Editing an antibody Fv against chorismate mutase

The target, chorismate mutase: MPDDIGVISMVTKAVRGAIKVEDNRAMLIQEASIRLMKELITRNSIAEMDVVSIIFSITKDLTRLNPATSLRSIGFHEIPLFCVQEAFIEGQHSRIIRVLLTFNADEEKTPQPVYLNGAEILRPDLTA

The starting Fv: VH: QVQLLESGAVLARPGTSVKISCKASGFRFSSSTFHWVKQRPGQGLEWIGGNNLYKGKTMYDPKFQGRVTITADTSTSTVFMELSSLRSEDTAVYYCARPGLFFRSYWGQGTLVTVSS VL: DIQMTQSPSSLSASVGDRVTITCKASQDVGIHLSWYQQKPEKAPKSLIYYTSFSTDGVPSRFSGSGSGTDYTLTISSLQPEDFATYYCLQHLSPPATFGGGTKVEIK

Predicted complex (target, then binder):
Amino acid sequence: MPDDIGVISMVTKAVRGAIKVEDNRAMLIQEASIRLMKELITRNSIAEMDVVSIIFSITKDLTRLNPATSLRSIGFHEIPLFCVQEAFIEGQHSRIIRVLLTFNADEEKTPQPVYLNGAEILRPDLTA
Amino acid sequence: QVQLLESGAVLARPGTSVKISCKASGFRFSSSTFHWVKQRPGQGLEWIGGNNLYKGKTMYDPKFQGRVTITADTSTSTVFMELSSLRSEDTAVYYCARPGLFFRSYWGQGTLVTVSS
Amino acid sequence: DIQMTQSPSSLSASVGDRVTITCKASQDVGIHLSWYQQKPEKAPKSLIYYTSFSTDGVPSRFSGSGSGTDYTLTISSLQPEDFATYYCLQHLSPPATFGGGTKVEIK
Repeated sequence: MPDDIGVISMVTKAVRGAIKVEDNRAMLIQEASIRLMKELITRNSIAEMDVVSIIFSITKDLTRLNPATSLRSIGFHEIPLFCVQEAFIEGQHSRIIRVLLTFNADEEKTPQPVYLNGAEILRPDLTA
Repeated sequence: QVQLLESGAVLARPGTSVKISCKASGFRFSSSTFHWVKQRPGQGLEWIGGNNLYKGKTMYDPKFQGRVTITADTSTSTVFMELSSLRSEDTAVYYCARPGLFFRSYWGQGTLVTVSS
Repeated sequence: DIQMTQSPSSLSASVGDRVTITCKASQDVGIHLSWYQQKPEKAPKSLIYYTSFSTDGVPSRFSGSGSGTDYTLTISSLQPEDFATYYCLQHLSPPATFGGGTKVEIK
């Protein structure tokens, strides 16, 4: 058996996701943020200890709640969380939360992006 | 893998105190919130209090305020609950729990406290 | 304190039945309503967080819904392993409060 069989190299990886929010209401932003994060963690089998950072962006029409606050409210206290406003481009899709989740994983892991509730239109190449 | 392991069953006399431990592993202890839940035999669940280690904040149900003390020892990753002035209605199973971070929820196995003369 | 009124306190059902359990809060608890399953002599097990989010390993037949003061746990097709006691919990404001529980028994 080669010496490197069963040796697992941990590297830093990133996965993206997005969700469309039905309306600019705090409860809907909260629910959407939590749902997006749940799907990212589940589909990628991410352990709490492996998370490096979480960066959100929101479109400028989402003003009633910060997605990072939603995660703090469910116990994401030590993980670095950051939220920015998405750059405004005319014709962009409305009411989108995007996320970049950075985490440590096996070198061979293929991150699985998540697009929910109408955000699938942002990546038509993933829905072929 | 996250685990919560509670200390063993206790037989105590009325008017004394008991201190229950809950040893945690598999997560970032210092950023966690822990709760204690009481269940009398054949009865429902009752929240006693919680300790937010990240903010250094402890809260109690007013029914237990003054008799319960929740503390933590980061060096051993252990949360404690001490209940004083024991009464017969304190006979119960006491659970420690960590709220469902990453949509996972963790409970200790429970510690039976029996208060009898 | 926020009071949680859970109903029914018990029910009998057959395998394959749809089961609905409700919790009513004395005031708006928003998304902060969770559901737990407990089997005899075991620690509680989390089923549903934040009204509608399943925990890891929870079968899809379990679903939660509701808003404001009215919340529902539904088991779409009852299985033998689902006979247990179910509790709701509001965790919006301290003290956190459980409902009185619903014992689901085999008919």

The site combines helical target residues, including I34, K38, I41 and E48, with loop residues V51 and I74 to I79. At the start, CDR-H3 lays heavy-chain L101, F102 and F103 against this surface, while heavy-chain R98 forms a salt bridge with target E48. The light chain meets the target around Q30 to K38 and at I74. Each antibody chain is numbered sequentially.

All structures, and every gain or loss of binding, are computed estimates rather than measurements. Each step edits the parent, meaning the best design so far.

Step 1. Does heavy-chain L101→F/F103→L with light-chain I31→R retain, exceed or fall short of the parent's predicted binding?

Result: It far exceeds it, and becomes the parent. The pose shifts. In CDR-H3, F101 reaches target I41 and V51, both previously touched by F102, and its backbone hydrogen-bonds to target E48. Heavy-chain F102 moves toward target M37 and K38, while L103 gives up I34 and K38. Both F102 and L103 now make backbone hydrogen bonds with target I74. Light-chain position 31 trades target Q30 for M27. Moving the aromatic bulk plausibly seats the loop better on this hydrophobic patch, though no edit is tested alone.

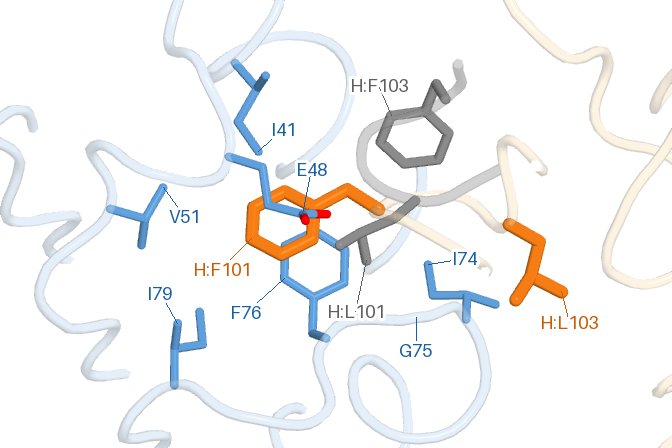
Heavy-chain L101→F/F103→L beside target I41, E48, V51, I74 and F76, with old side chains gray, new ones orange and target residues blue. These views use one predicted model apiece and draw its polar contacts as dashes; the text follows the consensus of the predictions, so the two can differ.

Step 2. What verdict describes the predicted effect on binding of heavy-chain S30→T with light-chain G30→N/A96→L?

Result: Decline, so the parent stays. None of these positions holds a steady contact before or after, yet light-chain Y49, a framework residue, loses its packing against target I34 and I74. The effect appears indirect.

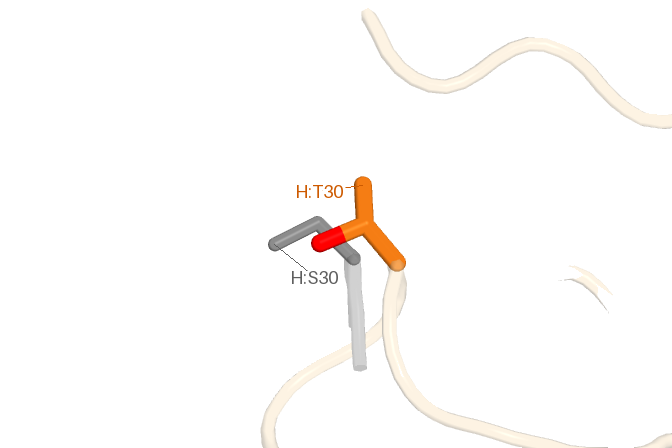
Heavy-chain S30→T, with no target residue near enough to draw.

Step 3. True or false: heavy-chain P99→M/F101→V with light-chain Y50→L would cost predicted binding?

Result: True, heavily, and the edits are dropped. The variant has no reliable pose. In the parent, heavy-chain F101 lies against target I41, E48, V51 and F76, and light-chain Y50 covers target Q30 and I34. Smaller aliphatic side chains may underfill both places, and replacing proline may loosen CDR-H3.

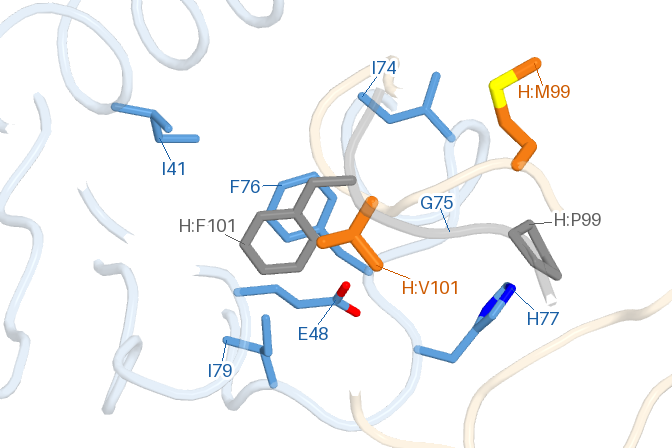
Heavy-chain P99→M/F101→V near target I41, E48, F76 and I79.

Step 4. Does heavy-chain F102→Y with light-chain R31→D/Y50→S hurt predicted binding?

Result: Yes, badly, and the parent is kept. Heavy-chain Y102 hydrogen-bonds to the backbone of target I34 and K38, but loses I41. Light-chain D31 no longer reaches target M27, and S50 only grazes the surface where tyrosine covered Q30 and I34. The new hydrogen bonds apparently cannot repay the lost packing.

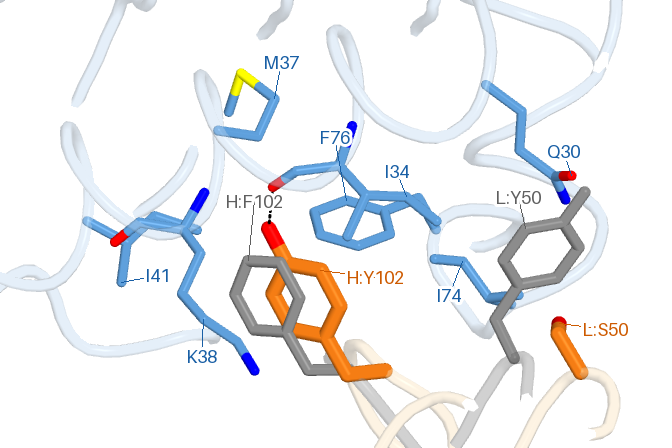
Heavy-chain F102→Y and light-chain Y50→S among target Q30, I34, M37, K38 and I41.

Step 5. How would you characterise the impact of heavy-chain S31→G/K55→D with light-chain L92→Y on the modelled bound state?

Result: It is stabilised, and the edits carry forward. Heavy-chain S31 in CDR-H1 rested against target E78, whereas glycine merely brushes H77 and E78. The other two positions make no steady contact, so the contacts leave this gain unexplained.

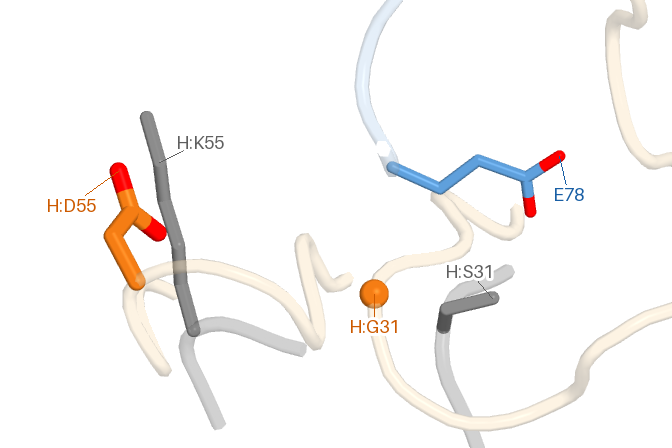
Heavy-chain S31→G/K55→D with target E78.

Step 6. Does heavy-chain S30→T with light-chain G30→N/H32→R retain, exceed or fall short of the parent's predicted binding?

Result: It falls far short and is set aside, with no dependable pose. In the parent, heavy-chain S30 only skims target E78, light-chain H32 skims target Q30 and S73, and light-chain G30 has no steady contact. Such faint contacts do not account for the loss.

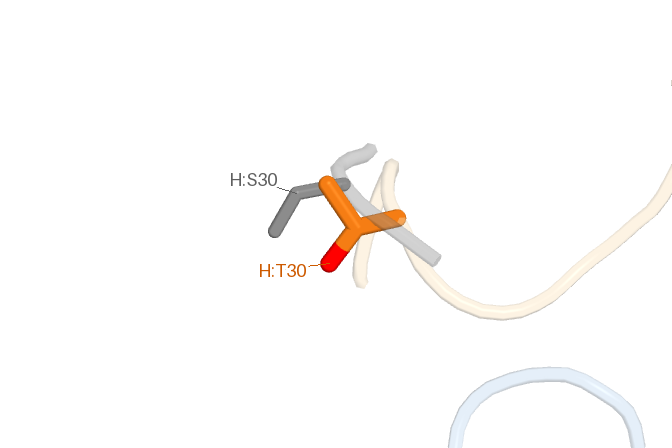
Heavy-chain S30→T, with the variant laid onto the earlier design's pose and no target residue near enough to draw.

Step 7. What is the predicted consequence for binding of heavy-chain S30→T with light-chain H32→R/P94→S?

Result: Decline, and a large one, leaving the parent in place. Again the pose is uncertain. Light-chain P94 has no steady contact, though it may help shape CDR-L3. Two edits recur from the previous step, but neither is isolated, so neither can be blamed.

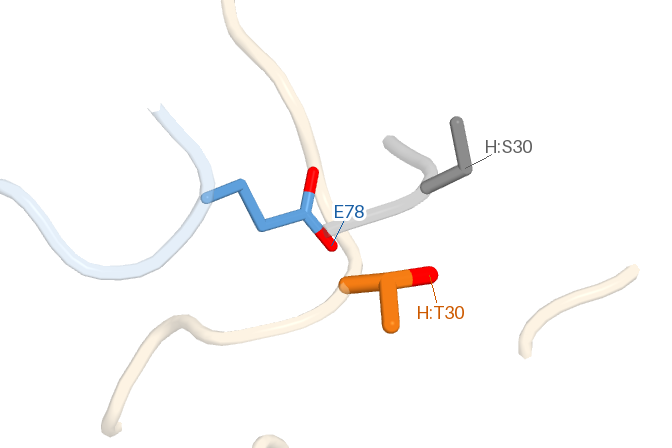
Heavy-chain S30→T near target E78.

Step 8. True or false: heavy-chain G100→L with light-chain Y49→V/Y50→I would cost predicted binding?

Result: True, a great deal is lost, and the parent stands. No trustworthy pose emerges. The two light-chain tyrosines together cover target Q30, I34 and I74, a span that short branched side chains probably cannot match. Heavy-chain G100 sits close to target E48, I74 and G75, where leucine may crowd the loop.

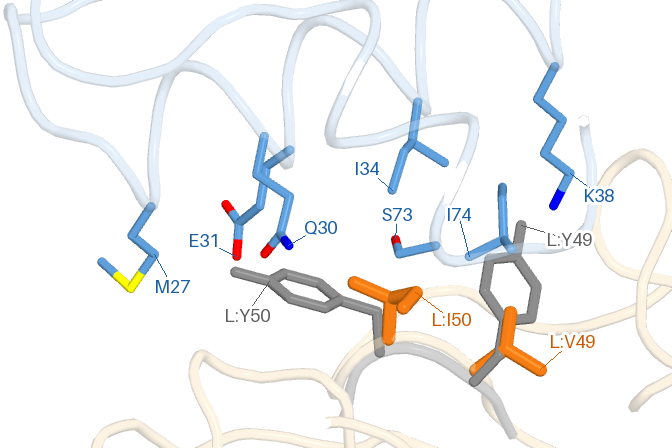
Light-chain Y49→V/Y50→I facing target Q30, E31, I34, K38 and I74.

Step 9. Does heavy-chain Y54→F/R98→S with light-chain F53→L hurt predicted binding?

Result: Yes, severely, and the variant, which lacks a convincing pose, is discarded. Serine cannot replace the salt bridges from heavy-chain R98 to target E48 and E78. Light-chain F53 also gives up the ring that lay against target E31, I34 and R35, whereas heavy-chain Y54 had only faint contact with target H77. The lost charge and ring are the likelier causes.

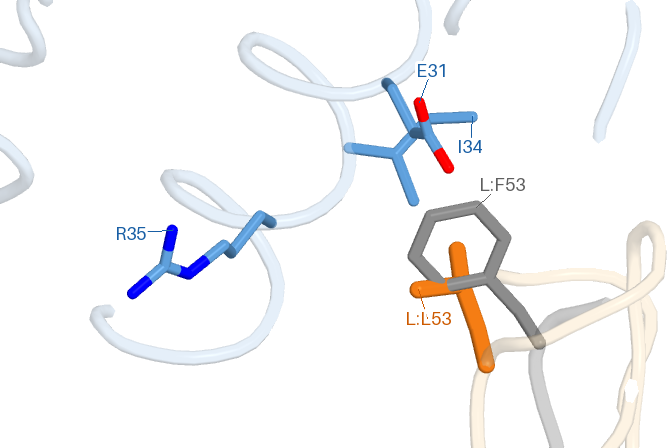
Light-chain F53→L beside target E31, I34 and R35.

Step 10. What is the impact of heavy-chain S30→N/G100→N/L103→N on the modelled bound state?

Result: It is greatly destabilised, so the parent remains. N30 still only grazes target E78. N100 gains a hydrogen bond to target E48, N103 gains one to the backbone of target S73, and heavy-chain R28 reaches target M49. However, heavy-chain F101 loses its backbone bond to E48, and light-chain Y49 leaves target I34. Burying polar amides is costly, and these may disturb a loop that already fits.

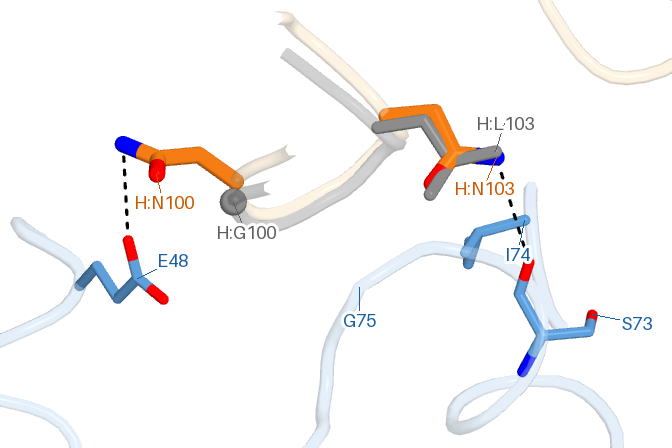
Heavy-chain G100→N/L103→N with target E48, S73, I74 and G75.

Step 11. Does heavy-chain S30→T/S105→M with light-chain S54→L retain, exceed or fall short of the parent's predicted binding?

Result: It exceeds it and takes over as parent. Heavy-chain T30 brushes target E78 just as serine did, and the other edited positions make no steady contact. Unedited heavy-chain T33 gains a hydrogen bond to target H77, suggesting an indirect adjustment. S30→T, present in three earlier declines, is evidently tolerated in this combination.

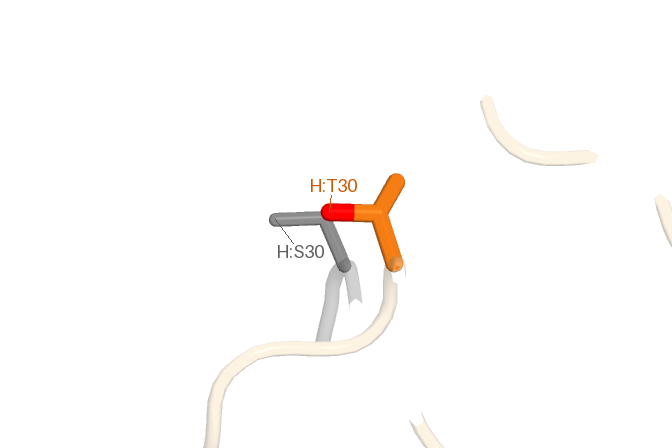
Heavy-chain S30→T, shown without target residues because none lies close enough.

Step 12. Which verdict sums up the predicted effect on binding of heavy-chain R28→N/F29→L/G100→N?

Result: Decline, and the edits are not kept. R28 in CDR-H1 hydrogen-bonded to the backbone of target M49 and V51 and lay against M49 and E78, but the shorter asparagine scarcely reaches E78. Position 29 makes no steady contact either way. N100 again bonds to target E48, and heavy-chain S32 gains a bond to E78, which seemingly fails to make up for arginine's reach.

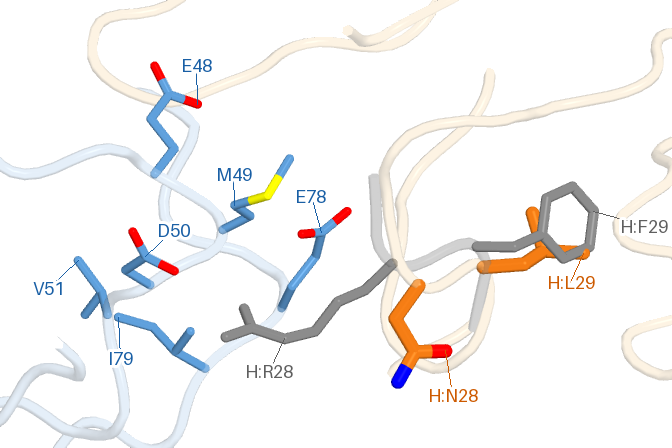
Heavy-chain R28→N/F29→L near target M49, V51 and E78.

Step 13. True or false: heavy-chain K57→I with light-chain G30→N/H32→R would cost predicted binding?

Result: True, and the parent is unchanged. Light-chain R32 skims target Q30 and S73 as histidine did, and the other two positions have no steady contact. The contacts offer no explanation, although every variant carrying light-chain G30→N has declined.

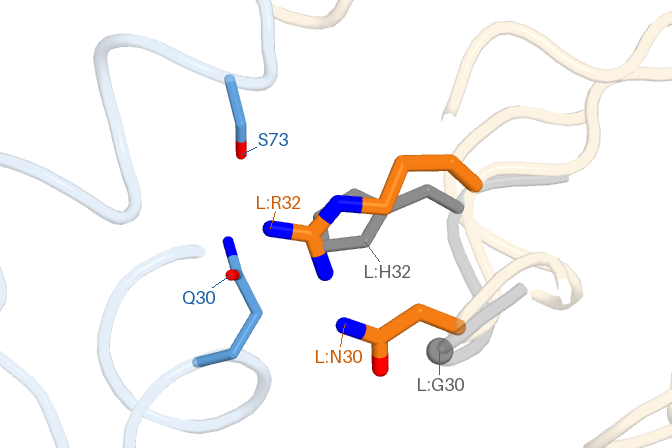
Light-chain G30→N/H32→R with target Q30 and S73.

Step 14. Does heavy-chain P99→S with light-chain H32→R/H91→L hurt predicted binding?

Result: No, it helps, and this becomes the parent. Light-chain R32 now hydrogen-bonds to target S73 and lies against I74. Heavy-chain position 99 loses faint contacts with target G75 and H77, and light-chain position 91 loses one with S73. Heavy-chain T30 gains a bond to target E78 and Y54 settles against H77 and E78. Meanwhile, heavy-chain T33 loses its bond to H77, and light-chain R31 and Y49 leave target M27 and I34, respectively. Since H32→R accompanied three declines, its fit probably depends on its surroundings, perhaps on replacing nearby light-chain H91.

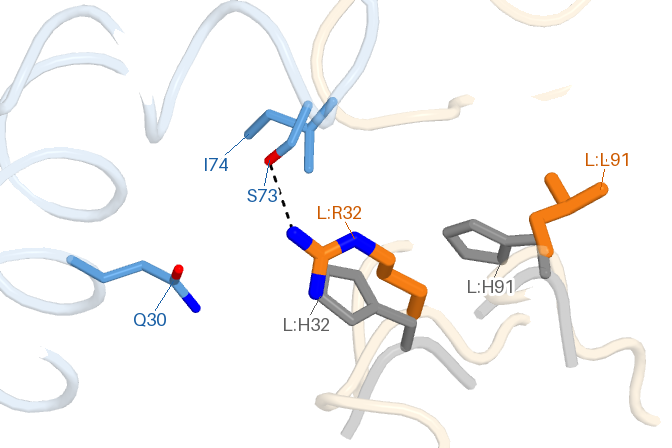
Light-chain H32→R/H91→L near target Q30, S73 and I74, with the old binder laid onto the new pose.

Step 15. How would you characterise the impact of heavy-chain F101→Y/F102→L with light-chain R32→Y on the modelled bound state?

Result: It is destabilised, and the parent is retained. Heavy-chain Y101 loses target I41 and I79 while picking up G75, and L102 loses I34, M37 and I41. Light-chain Y32 preserves arginine's contacts, but Y49 leaves target K38. The backbone bonds survive, so thinner hydrophobic packing is the likely cause.

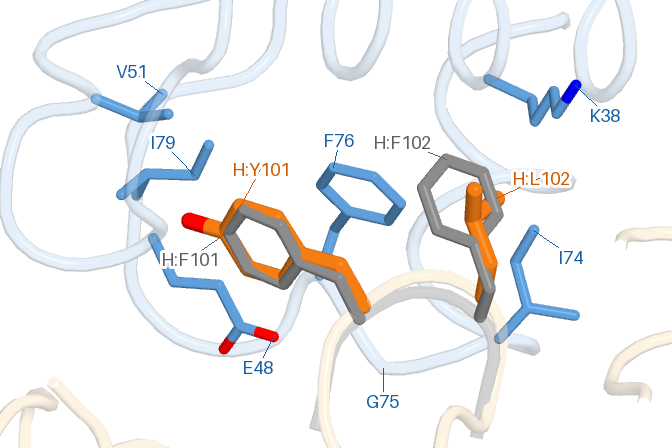
Heavy-chain F101→Y/F102→L among target K38, E48, V51, I74, F76 and I79.

The best design overall comes from step 14 and carries the edits of steps 1, 5, 11 and 14. It has a confidently modelled interface and is predicted to bind far better than the start.

Its sequence: VH: QVQLLESGAVLARPGTSVKISCKASGFRFTGSTFHWVKQRPGQGLEWIGGNNLYDGKTMYDPKFQGRVTITADTSTSTVFMELSSLRSEDTAVYYCARSGFFLRMYWGQGTLVTVSS VL: DIQMTQSPSSLSASVGDRVTITCKASQDVGRRLSWYQQKPEKAPKSLIYYTSFLTDGVPSRFSGSGSGTDYTLTISSLQPEDFATYYCLQLYSPPATFGGGTKVEIK

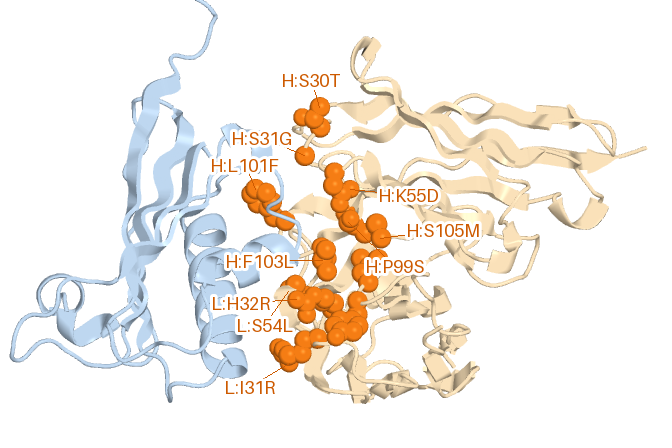
The final complex, with the target pale blue, the binder pale orange and side chains that differ from the start as orange spheres.

The predictions favor a hydrophobic CDR-H3 core. Phenylalanines at heavy-chain 101 and 102 together cover target I34, M37, K38, I41, V51, I74, F76 and I79, with leucine at 103 beside I74. The loop's backbone bonds to target E48 and I74, and glycine is the favored residue at heavy-chain 100.

Around this core, the favored design places arginines at heavy-chain 98 for target E48, heavy-chain 28 for the M49 and V51 backbone, light-chain 31 for target E31, and light-chain 32 for target S73. Heavy-chain T30 and Y54 meet target E78, while the rings of light-chain Y49, Y50 and F53 line target E31, I34 and K38.

Because the edits come in groups, the cautions apply to combinations. The predictions disfavor those that shrink the contacting rings, add hydroxyls or amides to the core, remove the heavy-chain arginines or put asparagine at light-chain 30. Extra hydrogen bonds do not rescue the variants that give up packing.